# Substitutions in a minibinder against bleomycin resistance protein

Target, bleomycin resistance protein: MVDHATPNLPSRDLDATVAFYDALGFEVGFHDPGWLVLQRGTLVLEFFPDPGMDPASSAASCCLRVDDLDGLYAVCAGAGIEETHLGWPRRHPPQVEDSGMRIAYVVDLDGNLLRLVQNPELED

Starting minibinder: GLTEREKIEKELEKFMSIVYKEKLSEETARELFEEFLQENFPESEYDLARELFEDQMRIYARYGV

The two are predicted to dock like this:
């Protein structure tokens, strides 16, 4: 295991979070009543219960930097996440931002913002 | 039927669609929202509509790079 950092996001209901992210290809790495670890390849997300949180006012976010943004976004669409501009959960299709990066967005069932960022191609 | 909140959210989604598609600055979005509010809602709904709009602006502020 190499040194790394992981996002820690709030969840109103850890079991519901497992189901939401399972549809996106995440598997449970650890799960008890106070702590959830989800993994998808090298992506790791951690969650802790916050049953009183208000999704409308969440400031929680993280980046998922991936080699296959279009594939991940298609998984989000196939999971039934609505493409819309208000509410949660929802998704926004990939677009090129001012930085030049291609980014799509998912707001999860608890209002957490996931930035799905296309990894740039490597050149030798 | 839709509740008062649900009716407001339906109209607000239309406005937010423009905000995201045009990549409006927060300042511009707030200015245009006040015009949108006056055109699409009775005054009795203004407080709730503004509250819901500001919730969406907090999320919007975190979009982009």

All structures and binding effects were computed rather than measured, and should be read as predictions.

## Tyr20→Val + Arg58→Gln + Ile59→Phe + Val65→Ile

Together, these substitutions were predicted to be beneficial, and the candidate replaced the starting design as the incumbent. Binder Phe59 packed against target Val107, whereas Ile59 had only grazed target Ala56 and Arg90. Binder Val65 had rested on target Glu97, Ser99 and Ile103; Ile65 instead met target His92 and Tyr105, with its backbone hydrogen-bonded to Arg90. Binder Val20 kept the tyrosine's contact with target His85 but not with His92 or Arg90, and position 58 remained peripheral.

The binder also shifted, losing, among other contacts, the salt bridge from its Lys23 to target Glu97. No single substitution could be credited with the gain.

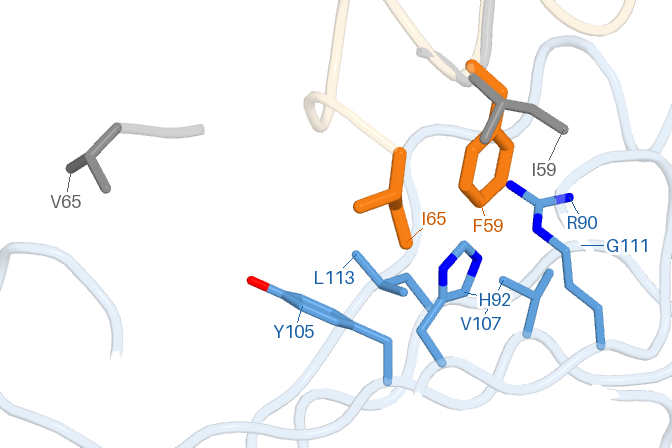
Val65→Ile and Ile59→Phe near target Arg90, His92, Tyr105 and Val107, with the old binder overlaid on the new pose (old side chains gray, new ones orange, target residues blue). In every panel, a dashed line is a polar contact in that particular model; the description keeps to bonds found in a majority of the models.

## Phe59→Arg

Arginine at binder position 59 was predicted to be deleterious. It exchanged packing on target Val107 for hydrogen bonds to the backbone of target Pro55 and Gly111, and brought a positive charge close to target Arg90. Repulsion and lost nonpolar contact probably outweighed the new bonds, and Phe59 was retained.

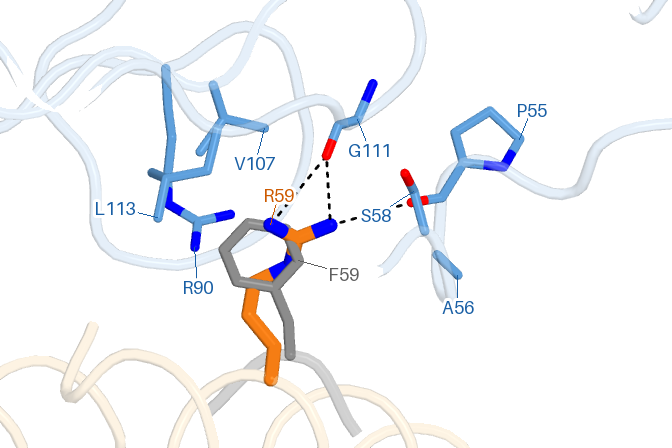
Phe59→Arg among target Pro55, Arg90, Val107 and Gly111.

## Glu9→Asp

The prediction for Glu9→Asp was neutral, leaving the incumbent in place. Either acidic side chain, on the binder's first helix, lay against target Leu86, so shortening it apparently mattered little.

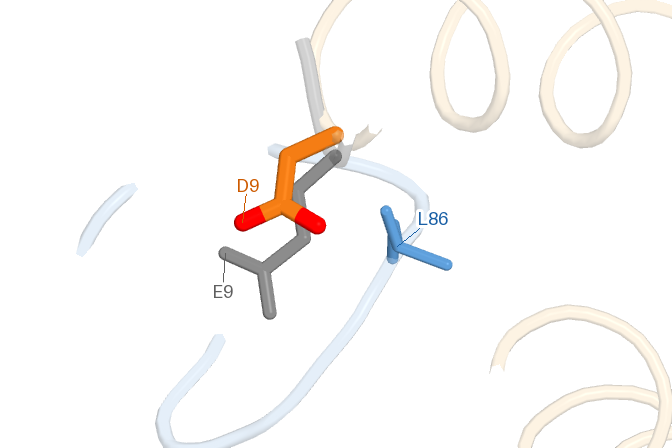
Glu9→Asp beside target Leu86.

## Glu13→Asp

Shortening binder Glu13 to aspartate was predicted to be beneficial, and this candidate became the incumbent. Asp13, in the first helix, preserved hydrogen bonding to the side chain and backbone of target His85, while packing against target Thr84 instead of bonding to it. The contacts did not clearly explain the gain, although a shorter side chain may lose less freedom on binding.

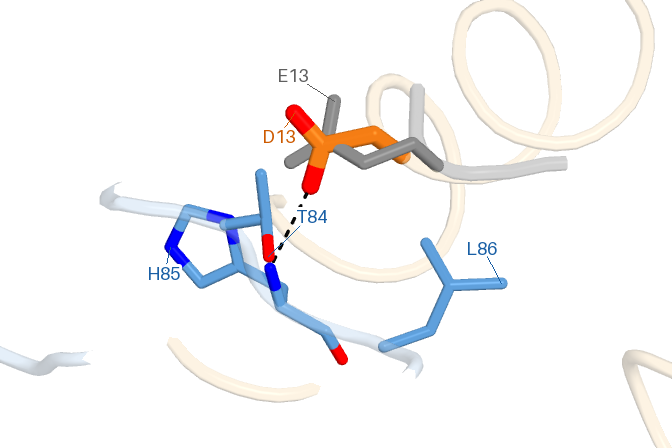
Glu13→Asp with target Thr84, His85 and Leu86.

## Asp13→Asn

Asp13→Asn was predicted to be neutral, so aspartate stayed. The binder's new amide hydrogen-bonded to target Thr84 and His85, including the His85 backbone, while binder Met16 lost contact with that histidine. This suggested that the site depended more on a short hydrogen-bonding group than on negative charge.

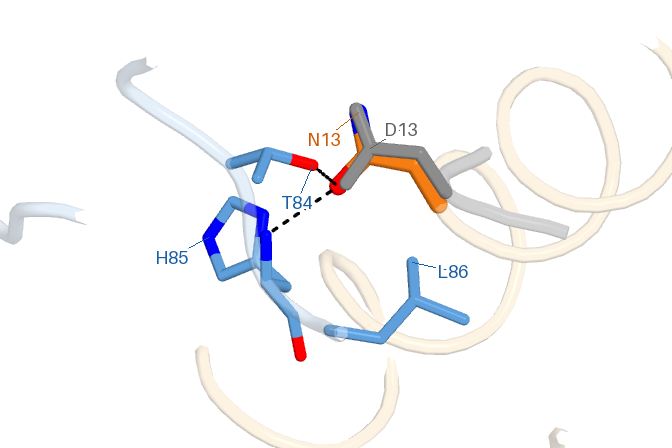
Asp13→Asn alongside target Thr84, His85 and Leu86.

## Phe59→Thr

A deleterious effect was predicted for Phe59→Thr, which was not kept. In the incumbent, the ring reached from the binder's third helix to target Arg90, Val107 and Leu113; threonine merely brushed Arg90. The small polar side chain probably left this largely nonpolar patch uncovered.

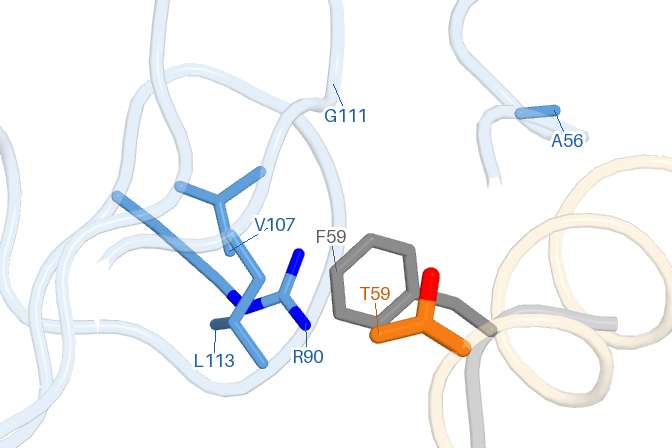
Phe59→Thr facing target Arg90, Val107 and Leu113.

## Gln56→Tyr

Replacing binder Gln56 with tyrosine was predicted to be deleterious, and the incumbent stood. The third-helix glutamine had touched target Leu86 and hydrogen-bonded to target Arg90 and the His85 backbone. Tyrosine gave up that bonding to lie along target Leu86, Gly87 and Trp88. Binder Leu12 and Asp13 also lost contacts with the target's Thr84–Leu86 loop, suggesting that the bulky ring disturbed the seating of the first helix.

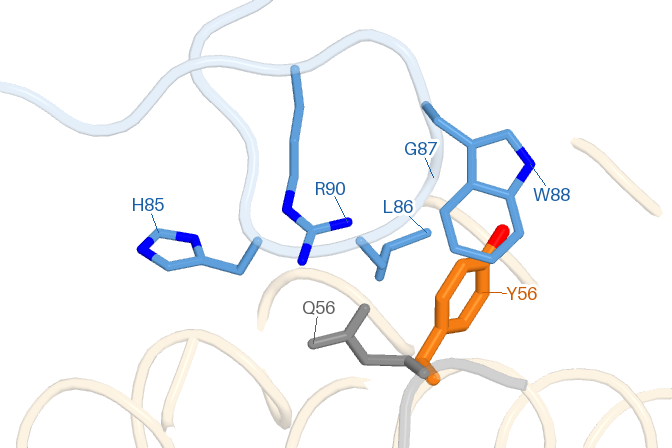
Gln56→Tyr near target His85, Leu86, Gly87, Trp88 and Arg90.

## Ser17→Tyr + Gln58→Tyr + Tyr63→Thr + Ile65→Asp

This combination was predicted to be strongly deleterious and was discarded. In the incumbent, binder Ser17 and Gln58 touched target His85 and Ala56, respectively, while binder Tyr63 and Ile65 covered target Ser61, Leu113, His92 and Tyr105. The candidate could not be placed reliably on the target. Lost packing at binder positions 63 and 65 was a plausible cause, but the individual effects were inseparable.

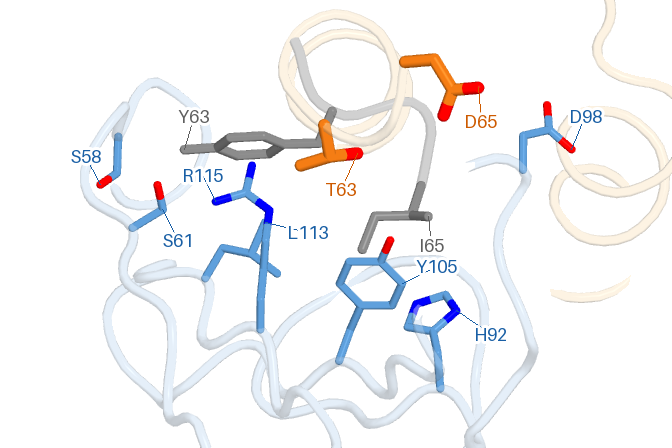
Tyr63→Thr and Ile65→Asp, superimposed on the incumbent's pose, near target Ser61, His92, Tyr105 and Leu113.

## Tyr63→Arg

On its own, Tyr63→Arg was predicted to be strongly deleterious, and tyrosine remained. Binder Tyr63, at the end of the third helix, had hydrogen-bonded to the backbone of target Ala59 and rested against target Ser61 and Leu113. Arginine yielded no dependable binding arrangement. A flexible, charged chain may have been a poor replacement for a ring on this surface.

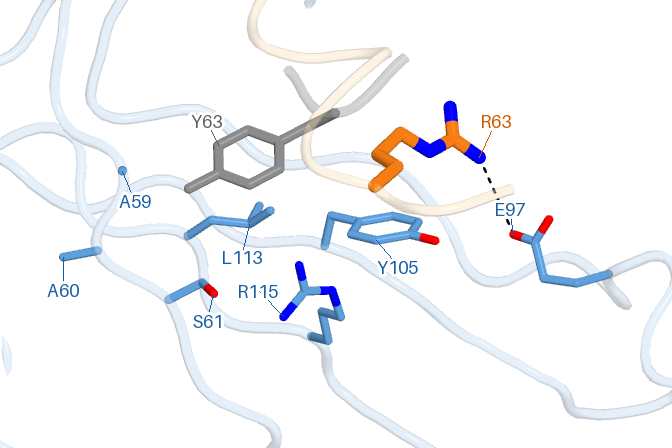
Tyr63→Arg with target Ala59, Ser61, Leu113 and Arg115.

## Gln56→Glu

Glutamate at binder position 56 was predicted to be neutral and was not adopted. It stayed against target Leu86 and formed a salt bridge with target Arg90, but lacked glutamine's hydrogen bond to the target His85 backbone. The charge pair may only have offset that loss and the cost of desolvating a carboxylate.

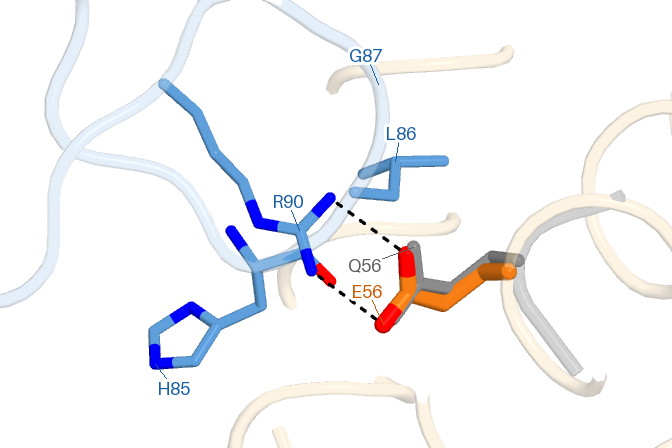
Gln56→Glu beside target His85, Leu86 and Arg90.

## Leu12→Trp + Ser17→His + Lys23→Asn + Arg62→Tyr

A strongly deleterious effect was predicted for this set, and the incumbent was unchanged. Binder Leu12 and Ser17 had contacted target Leu86 and His85, respectively; binder Lys23 had grazed target Asp98, and binder Arg62 had engaged target Ser58 and Ala59. The candidate's placement was too uncertain to assign contacts. Larger rings may have crowded the interface, but no one substitution could be blamed.

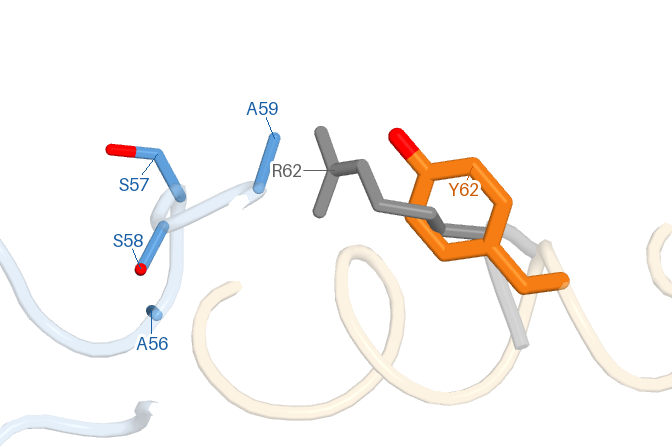
Arg62→Tyr, overlaid on the incumbent's pose, near target Ala56, Ser57, Ser58 and Ala59.

## Arg62→Glu

The charge reversal Arg62→Glu was predicted to be strongly deleterious, so arginine was kept. From the binder's third helix, Arg62 had hydrogen-bonded to the backbone of target Ser58 and lain against target Ala59. Glutamate made no persistent target contact, plausibly because it is shorter and cannot donate a hydrogen bond to a backbone carbonyl.

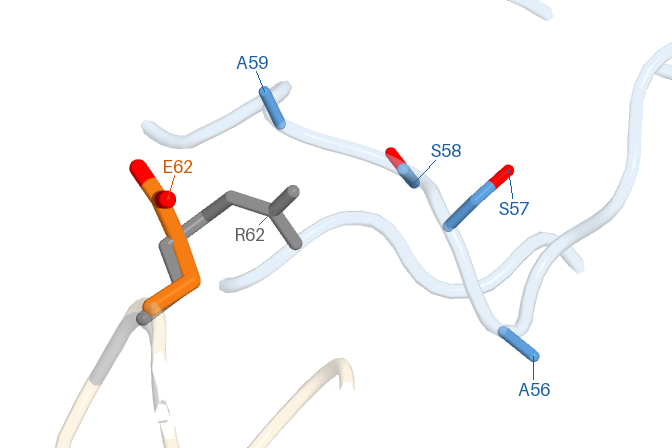
Arg62→Glu beside target Ala56, Ser57, Ser58 and Ala59.

## Gln56→Ala

Truncating binder Gln56 to alanine was predicted to be beneficial, giving a new incumbent. Alanine only skimmed target Leu86 and relinquished hydrogen bonding to target His85 and Arg90, while binder Asp13 gained a hydrogen bond to target Thr84. A small, helix-favoring residue may have let the binder settle better against this loop, consistent with the penalty for tyrosine and the indifference to glutamate.

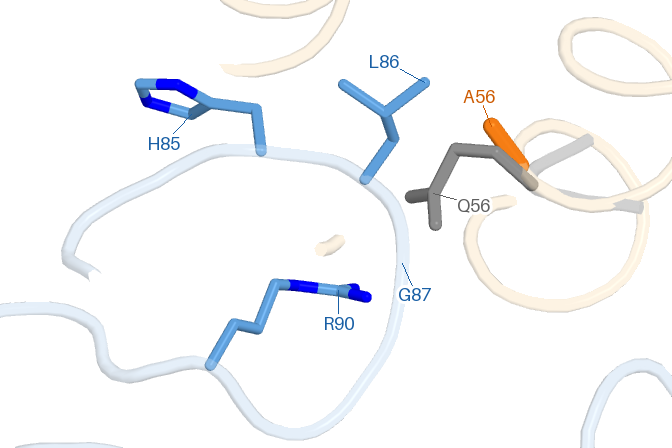
Gln56→Ala near target His85, Leu86, Gly87 and Arg90.

## Phe59→Trp

Tryptophan at binder position 59 was predicted to be strongly deleterious and was rejected. It retained phenylalanine's contact with target Val107 and added target Gly111 and Leu113. However, binder Met16 parted from target His85, and binder Tyr63 lost its contacts with target Ala60 and Ser61. The larger ring seemingly fitted at the expense of the surrounding interface.

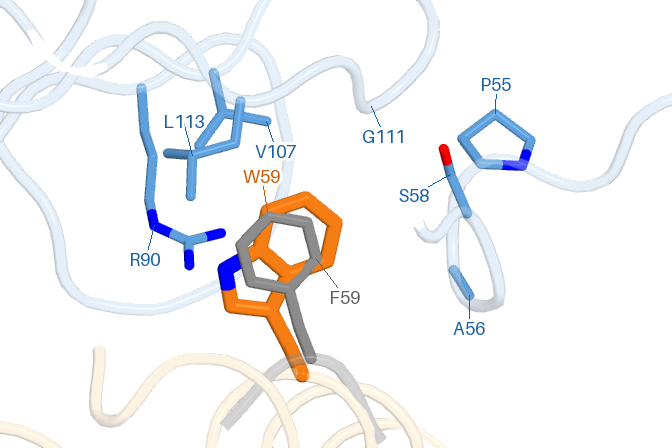
Phe59→Trp among target Arg90, Val107, Gly111 and Leu113.

## Tyr63→His

The Tyr63→His substitution was predicted to be beneficial and was carried forward. Binder Tyr63 had hydrogen-bonded to the target backbone at Ala59 and Ala60; histidine bonded at Ser58 instead, still packing against target Ala59 and Leu113 but no longer Ser61. Binder Phe59 gained contact with target Gly111, and binder Ile65 with target Leu113. The smaller ring may have let its neighbors approach while preserving a fit that arginine could not supply.

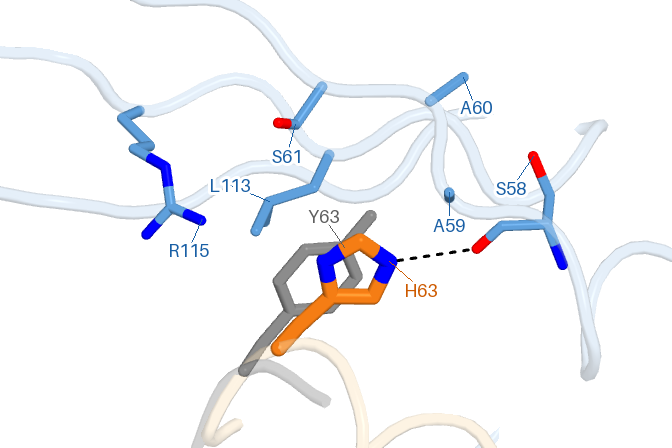
Tyr63→His with target Ser58, Ala59, Ala60, Ser61 and Leu113.

## Met16→Tyr

For Met16→Tyr, the prediction was strongly deleterious, and methionine stayed. Either residue packed from the binder's first helix against target His85, but with tyrosine, binder Asp13 lost its hydrogen bond to target Thr84. The rigid ring may have adapted less well to the loop, although this modest contact change did not account for so large a penalty.

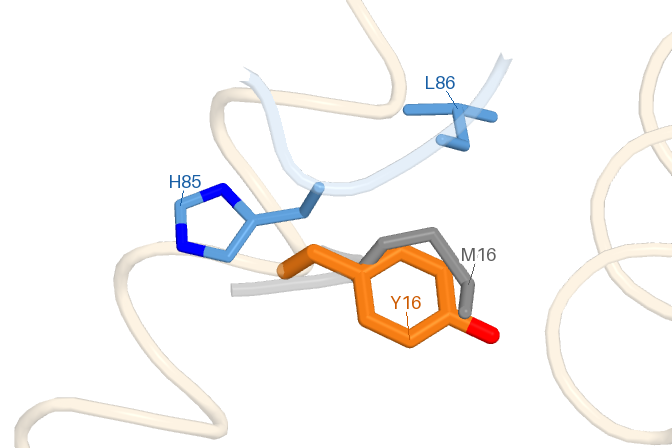
Met16→Tyr beside target His85 and Leu86.

## Glu9→Ile

Isoleucine in place of binder Glu9 was predicted to be deleterious, leaving the incumbent as it was. It packed against target Leu86, which glutamate scarcely reached in this design. The contacts did not explain the result.

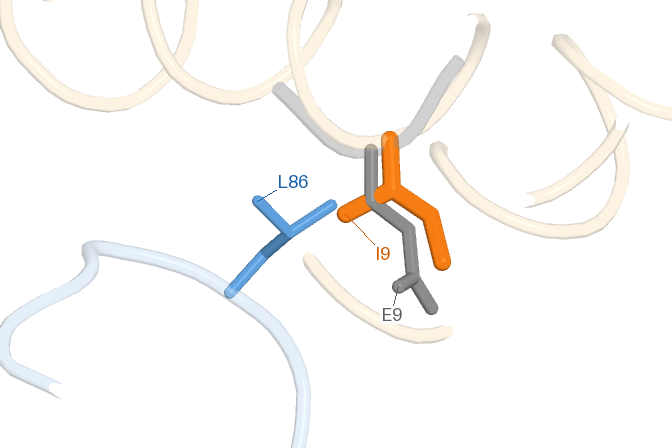
Glu9→Ile next to target Leu86.

## Asp13→His

Asp13→His was predicted to be strongly deleterious and was not retained. Binder His13 still hydrogen-bonded to target His85, but touched target Thr84 without bonding to it. Packing was also lost between binder Met16 and target His85, and between binder Phe59 and target Arg90. The ring was probably too bulky for a site that had favored aspartate over glutamate and tolerated asparagine.

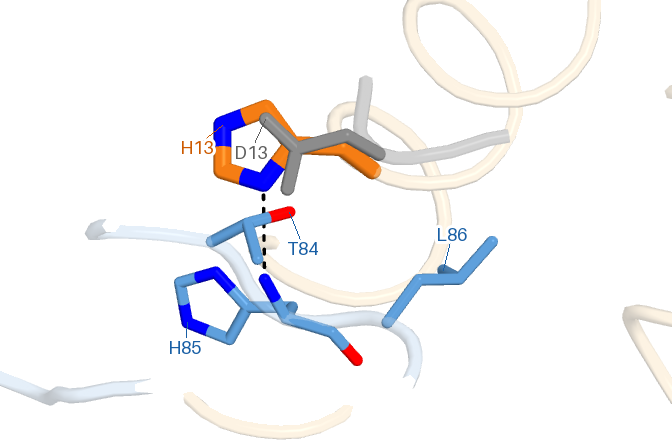
Asp13→His near target Thr84, His85 and Leu86.

## Final design

The best design was the Tyr63→His candidate, which differed from the start by Glu13→Asp + Tyr20→Val + Gln56→Ala + Arg58→Gln + Ile59→Phe + Tyr63→His + Val65→Ile. Collectively, these substitutions were predicted to be strongly beneficial, and the interface was modeled with confidence.

Final sequence: GLTEREKIEKELDKFMSIVVKEKLSEETARELFEEFLQENFPESEYDLARELFEDAMQFYARHGI

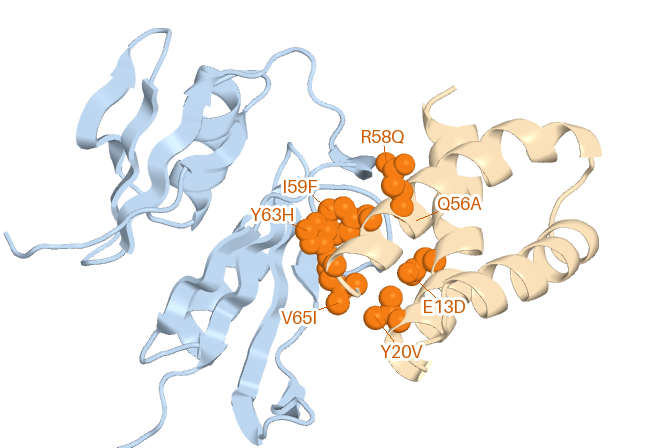
The final complex, with the target in pale blue, the binder in pale orange and side chains differing from the start as orange spheres.

## What the predictions favored

At the target's Thr84–Leu86 loop, the predictions favored a short hydrogen-bonding residue at binder position 13, either aspartate or asparagine. Binder Leu12, Met16, Ser17 and Val20 supplied the surrounding packing, and position 56 fared best as alanine. Rings at binder positions 13, 16 and 56 were disfavored.

Against target Arg90, Val107 and Gly111, binder position 59 was best served by phenylalanine; threonine appeared too small, tryptophan too large and arginine unsuitably charged. The target's Ser58–Ala59 segment favored hydrogen-bond donors that could also pack, with arginine preferred to glutamate at binder position 62, and histidine preferred to tyrosine and especially arginine at 63. Binder Ile65 covered target His92, Tyr105 and Leu113, and binder Lys23 formed a salt bridge with target Asp98, although neither position was varied alone.

Added local contact was an unreliable guide: binder Trp59 and Ile9 gained packing yet were predicted to weaken binding, whereas binder Ala56 shed contacts and was predicted to strengthen it. Overall, the predictions appeared to favor side chains that fitted their own site without unsettling the rest of the interface.